The target is a DUF86 domain-containing protein from Brevundimonas.

Target sequence: MEAQRTGRGHRGRPGPPRRRRRSRHDASGKLGLYEQRPGAAVIEPAFVNLLRDIRDYAAEAVETVGDRSAEDILSERMREHSVLRTTQIVGEASAQLLKLQPEGFPGVELREATRFRNILVHGYGKIRMDSVVAIVRDDLPRLIAAVDALLSETHP

Starting minibinder sequence: MTEEEKLKLIEEAWTKYDKEVEKIHKKFEPLLNPDKDPDKLLELEDLKDFEHSKAFRKFNEKVEEIEQ

This is the structural model for those sequences.
């Protein structure tokens, strides 16, 4: 295990989507075969990975903001960058998940989350960071709870 | 690579990304005319969103490469 990878043991990191990931590493041992059962919440492994990435990066954004003001976040370059990037990742992962599953998932507000992508393209400095802090405090905890509830109801 | 070298490269990646975002803004701002057909405006907003997502993915790939 290389020490330069993540010390957190993250798998399925949501960075750039690996092209054709599903076809190469759908390694359940049953290549390309998924059964859907009536009445069961069956979530394909690729959706689970995206949901876990949404949860994990949203949690990282919440931790990074903590009790800090927008001014405090802006005063520390790496913290500013972390909050902006993790929040954007949540938005991009939500958009990708909706592309794959347009009906979404019960209780998970993916369409609202896709709007987080607009953070980096709207406004600058404190005005932008005020918006980011509001999203992180008002929206992300609800999103995390909804994703946790969904994942707890399924057995991938 | 040292942590200071990584931070410098990450800052450079952010600067390039910010320039790409500004280019996208300048490309679409004159096209998003409020007098246009609403269906055309929706199509243009979708295209703008796609370009932003593409720029962010390239940027995020660069950051992940640097942090390896």

All structures and binding outcomes here come from prediction, and none has been measured.

The first mutant carries F59L, in the binder's second helix, where F59 rests against target R85. Predicted affinity for the target after F59L: greatly reduced. L59 finds no lasting contact, and the binder shifts on the target. The position may need an aromatic ring, whose reach and flat face leucine cannot supply. The starting design remains the parent sequence.

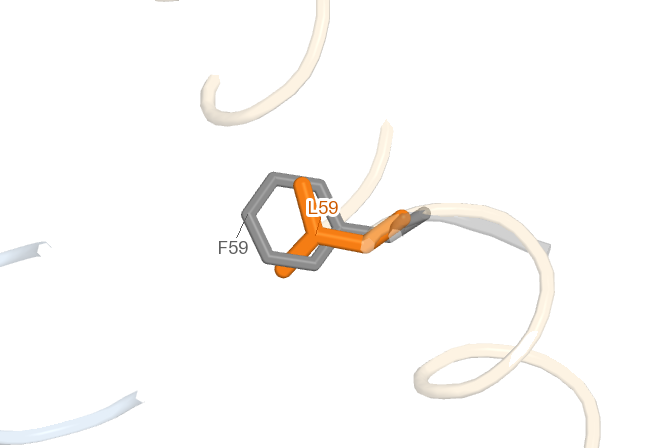
F59L, with the old binder laid onto the new pose, the old side chain gray and the new one orange; target residues, blue in close-ups, are too distant to appear here. The close-ups each come from a single predicted structure, whose polar contacts are dashed; the text follows the consensus of the predictions, so the two can differ.

D49Q/F56D changes two residues in helix 2. Binder D49 only grazes target R117 and N118, while F56 nestles among target R85, Q88, I89 and E92. For the binder carrying D49Q/F56D, the predicted association is strongly disfavored relative to the parent sequence. The model cannot place this mutant reliably. Trading a packed ring for a negative charge beside target E92 is the likelier cause, although the two replacements are not separated.

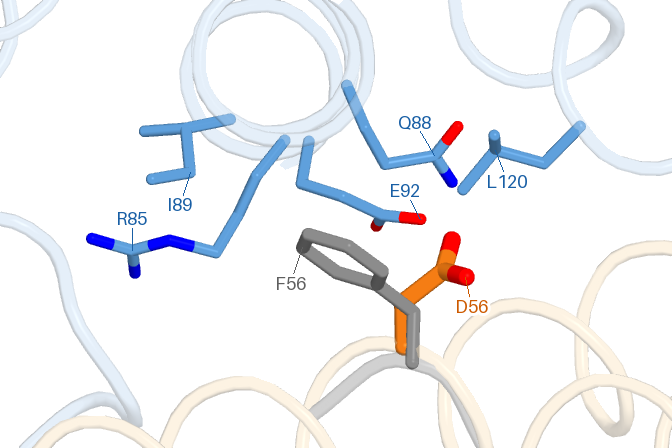
F56D laid onto the earlier pose, with target R85, Q88, I89, E92 and L120.

W14F alters helix 1, where binder W14 hydrogen-bonds to target H81 and lies against H81, L84 and R85. In terms of predicted binding, W14F is a large step backward from the parent sequence. The pose moves, and F14 keeps target H81 and L84 but loses R85 and the hydrogen bond. Phenylalanine is smaller and lacks the indole NH, which may matter in this particular sequence background.

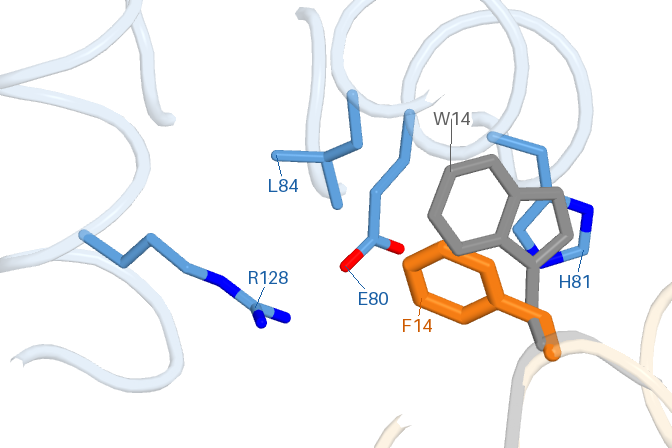
W14F, with the old binder laid onto the new pose, beside target E80, H81, L84 and R128.

H25N replaces a helix 1 histidine that has no consistent contact with the target. H25N — predicted call: better. N25 hydrogen-bonds to the backbone of target V121, and binder K48 gains a hydrogen bond to target H122. The compact amide probably meets the backbone at a distance and angle that the histidine ring does not. This mutant becomes the parent sequence.

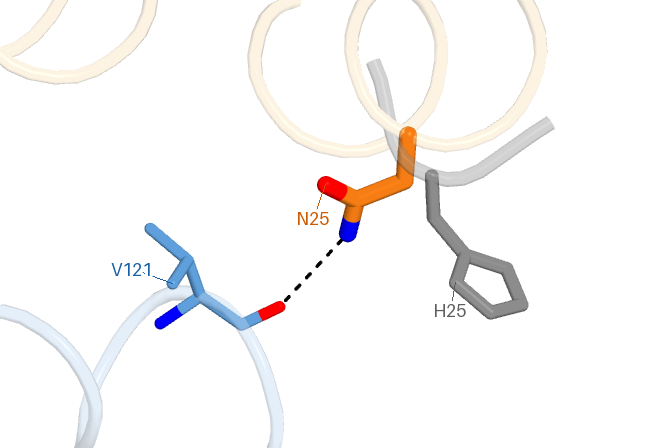
H25N beside target V121.

V63A shortens a helix 2 side chain that leans on target R85. Given V63A, the model would expect diminished binding. A63 still meets R85, but the binder moves: its I10 reaches target H81, its E64 reaches target R11, and its K48 loses the hydrogen bond to target H122. Valine's branched side chain may help seat the helix in a way the new contacts do not make up for. V63 stays.

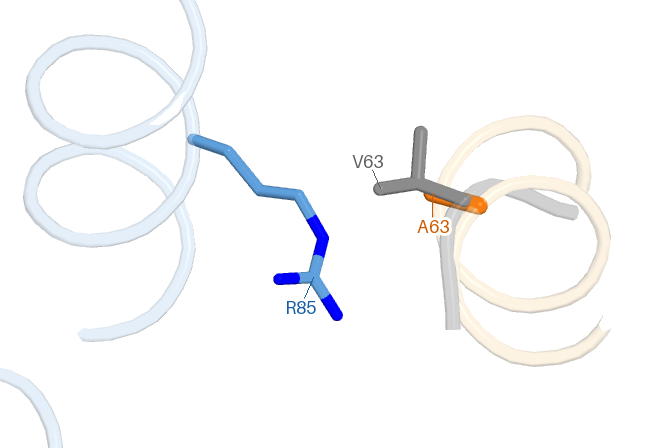
V63A, with the old binder laid onto the new pose, beside target R85.

W14A removes the binder ring that, in the current parent sequence, covers target H81, L84 and R85. Predicted affinity for the target after W14A: sharply reduced. No dependable bound arrangement emerges. With the rest of the binder as it stands, the pose seems to rely on the tryptophan's packing, and the replacement is not kept.

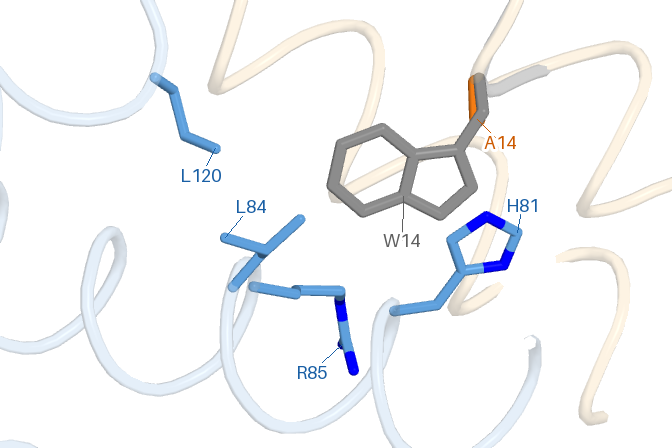
W14A laid onto the earlier pose, with target H81, L84, R85 and L120.

F56Y adds a hydroxyl to the binder ring that sits against target Q88, I89 and E92. For the binder carrying F56Y, the modelled association is heavily disfavored relative to the parent sequence. The binder's placement becomes uncertain. So large an effect from one added oxygen suggests a closely fitted site, with no room or no hydrogen-bond partner for a polar tip.

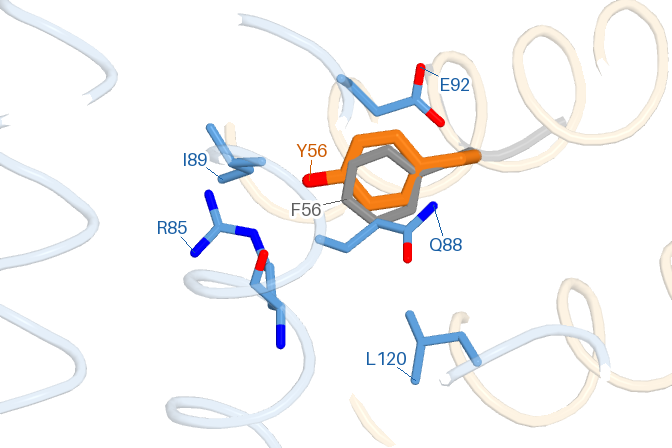
F56Y laid onto the earlier pose, with target R85, Q88, I89, E92 and L120.

F59Y adds the same hydroxyl to binder F59, which now only brushes target R85. In terms of predicted binding, F59Y is an improvement over the parent sequence. Y59 itself makes just a glancing contact with target H81. The pose shifts, however, bringing binder I10 against target M78 and H81, and binder E11 against H81. The gain plausibly comes from this closer seating of helix 1, with an aromatic ring retained at 59. The parent sequence now carries H25N/F59Y.

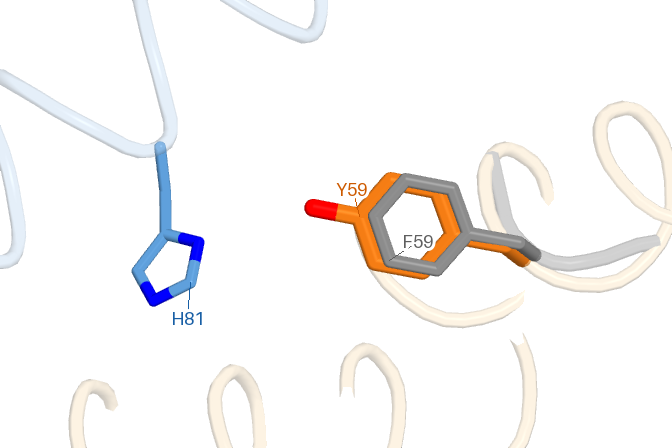
F59Y, with the old binder laid onto the new pose, beside target H81.

L7P falls early in helix 1, where binder L7 contacts target R77 and M78. L7P — predicted call: no real difference. P7 keeps M78, while a shift in pose separates binder E11 from target H81 and breaks the salt bridge from binder D49 to target R117. Proline may be tolerated this near the start of a helix, but the contacts do not explain why those losses cost so little. L7 stays.

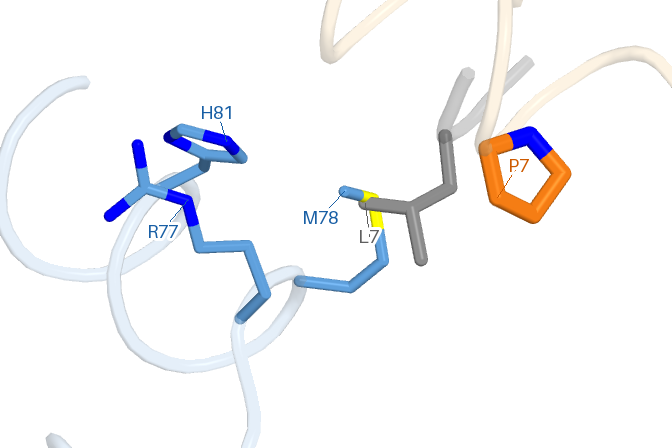
L7P with target R77, M78 and H81.

E67F sits at the end of helix 2, where binder E67 skims target M78 and R85. Given E67F, the model would expect essentially unaltered binding. F67 hardly reaches M78, although the binder resettles so that its W14, Y17 and F56 all meet target L120. The new ring is probably too peripheral to bury much surface, and the added contacts bring no evident benefit. The parent sequence is retained.

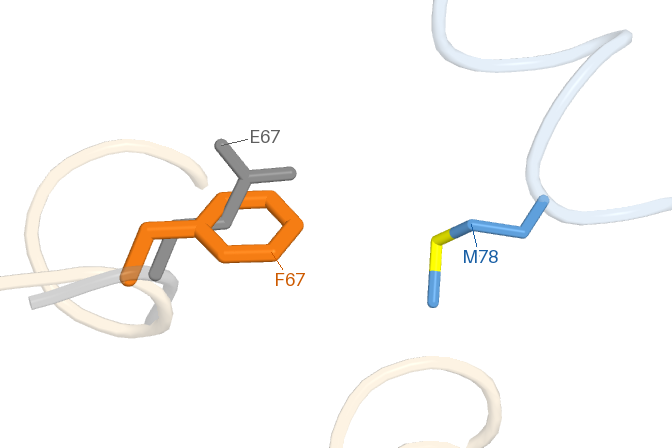
E67F, with the old binder laid onto the new pose, beside target M78.

L7A/N25D changes both ends of helix 1. Binder L7 lies against target R77 and M78, and N25 hydrogen-bonds to the backbone of target V121. Predicted affinity for the target after L7A/N25D: greatly reduced. In the shifted pose A7 keeps M78, while D25 loses the backbone bond and only grazes target H122. Binder E11 and D49 lose the same contacts as with the tolerated L7P, so suspicion falls on N25D, though it is not tested alone. Aspartate lacks the amide NH2 that could donate to a backbone carbonyl.

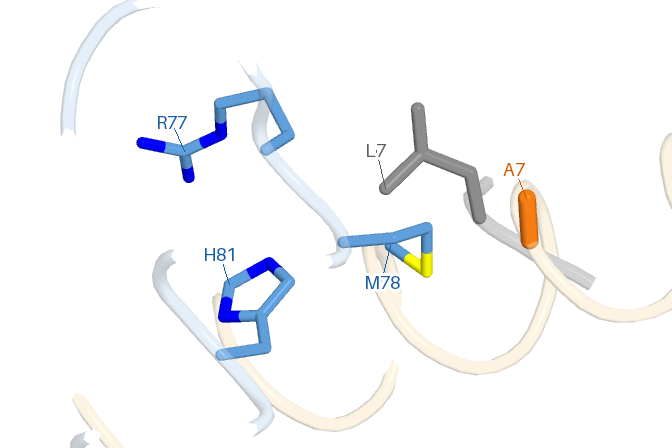
L7A with target R77, M78 and H81.

E3R/Y17S also lies in helix 1, where binder E3 lightly touches target M78 and Y17 hydrogen-bonds to target Q88. For the binder carrying E3R/Y17S, the computed association is strongly disfavored relative to the parent sequence. The model settles on no trustworthy complex. Serine is probably too short to reach Q88, and the charge reversal at position 3 may also contribute, but their effects cannot be told apart.

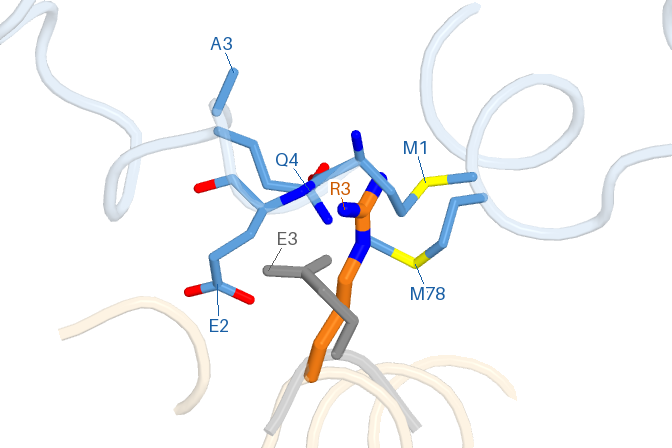
E3R laid onto the earlier pose, with target M78 and M1 through Q4.

W14A/K48Q changes one residue in each helix. Binder W14 now rests on target H81 and L84, and K48 makes only marginal contact with target H122. In terms of predicted binding, W14A/K48Q is an improvement over the parent sequence. A14 just brushes H81, Q48 just brushes H122, and the pose shifts, opening the salt bridge from binder D49 to target R117. These contacts do not explain the gain. W14A alone fares very badly in the earlier background, so Y59, Q48 or both may make the tryptophan dispensable. Both replacements join the parent sequence.

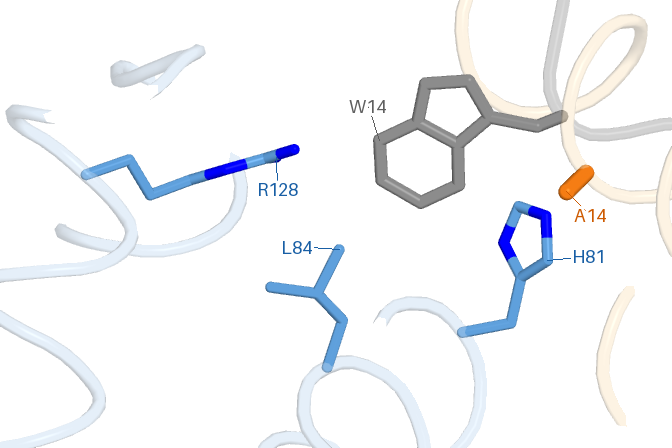
W14A with target H81, L84 and R128.

D49N removes the charge from a helix 2 residue that now scarcely reaches target R117. D49N — predicted call: about the same. The pose moves, and N49 holds no persistent contact with the target. With the salt bridge already gone, the charge presumably has little left to contribute. D49 stays.

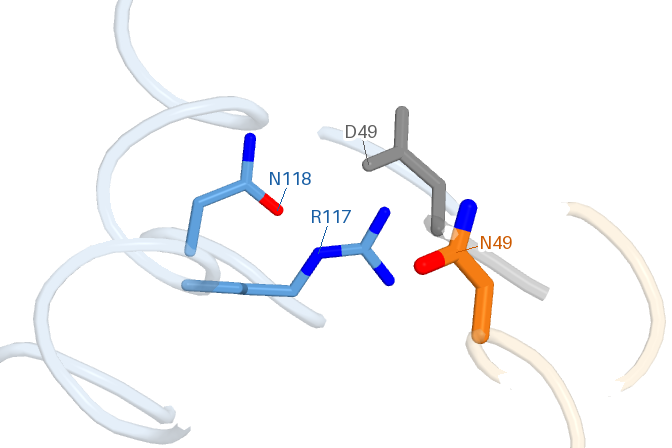
D49N with target R117 and N118.

E11N/F56V alters both helices. Binder E11 lies against target R77 and H81 and forms a salt bridge with R77, while F56 sits among target R85, Q88, I89 and E92. Given E11N/F56V, the model would expect severely diminished binding. The mutant has no well-defined position on the target. Asparagine cannot form the salt bridge and valine probably underfills the ring's site, so either or both could be responsible.

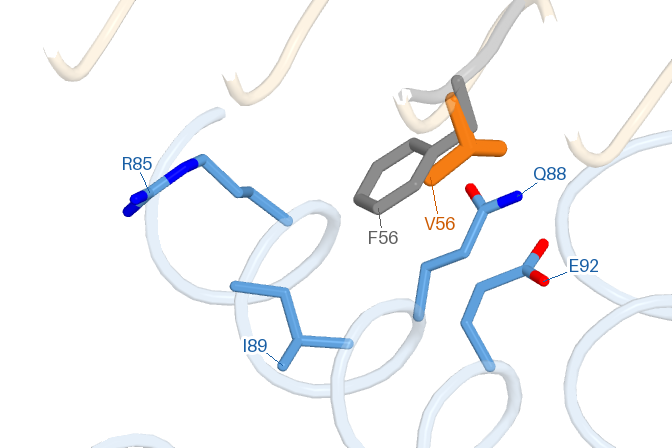
F56V laid onto the earlier pose, with target R85, Q88, I89 and E92.

F56M puts a flexible, nonpolar side chain where binder F56 meets target R85, Q88, I89 and E92. Predicted affinity for the target after F56M: greatly reduced. Again the model finds no convincing docking. Hydrophobic character alone appears insufficient, and the site seems to need the flat, rigid shape of the phenyl ring.

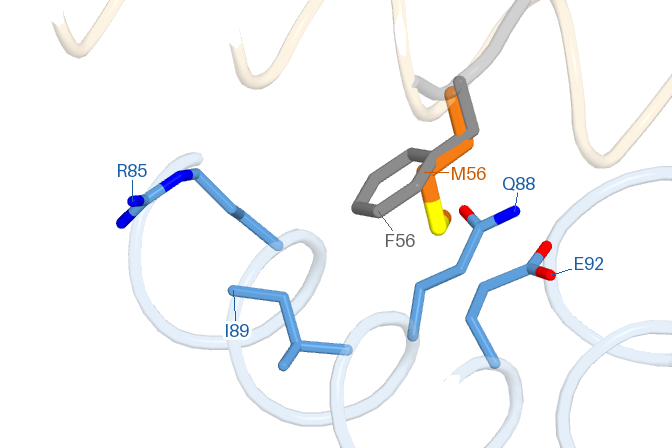
F56M laid onto the earlier pose, with target R85, Q88, I89 and E92.

The best design overall carries W14A/H25N/K48Q/F59Y. It is predicted to bind far better than the starting design, and its interface is modelled with confidence.

Final sequence: MTEEEKLKLIEEAATKYDKEVEKINKKFEPLLNPDKDPDKLLELEDLQDFEHSKAFRKYNEKVEEIEQ

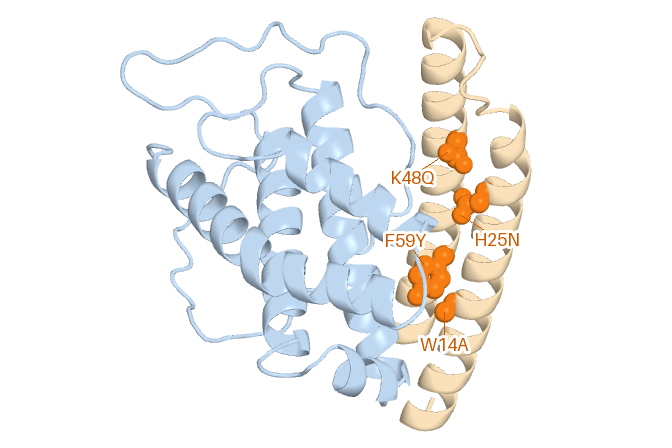
The whole final complex, with the target pale blue, the binder pale orange and the side chains that differ from the start as orange spheres.

Against this target, the predictions favor a binder with phenylalanine at 56, set among target R85, Q88, I89 and E92. They also favor asparagine at 25, bonded to the backbone of target V121, and an aromatic ring at 59, preferably tyrosine, which joins binder V63 against target R85. Polar contacts surround this center in the final model: binder E11 to target R77, Y17 to target Q88, S53 to target E92 and R117, and N60 to target R85. Binder L7 and I10 cover target M78, while binder V21 and H52 cover target V121. Apart from L7, none of these supporting residues is tested on its own.

The predictions disfavor tyrosine or methionine at 56, leucine at 59 and alanine at 63, along with the pairs containing F56D, F56V, N25D or Y17S. Binder positions 7, 49 and 67 each tolerate the single replacement tried. Alanine at 14 is favored only in the design that also has Y59 and Q48, so that replacement is best judged together with the sequence around it.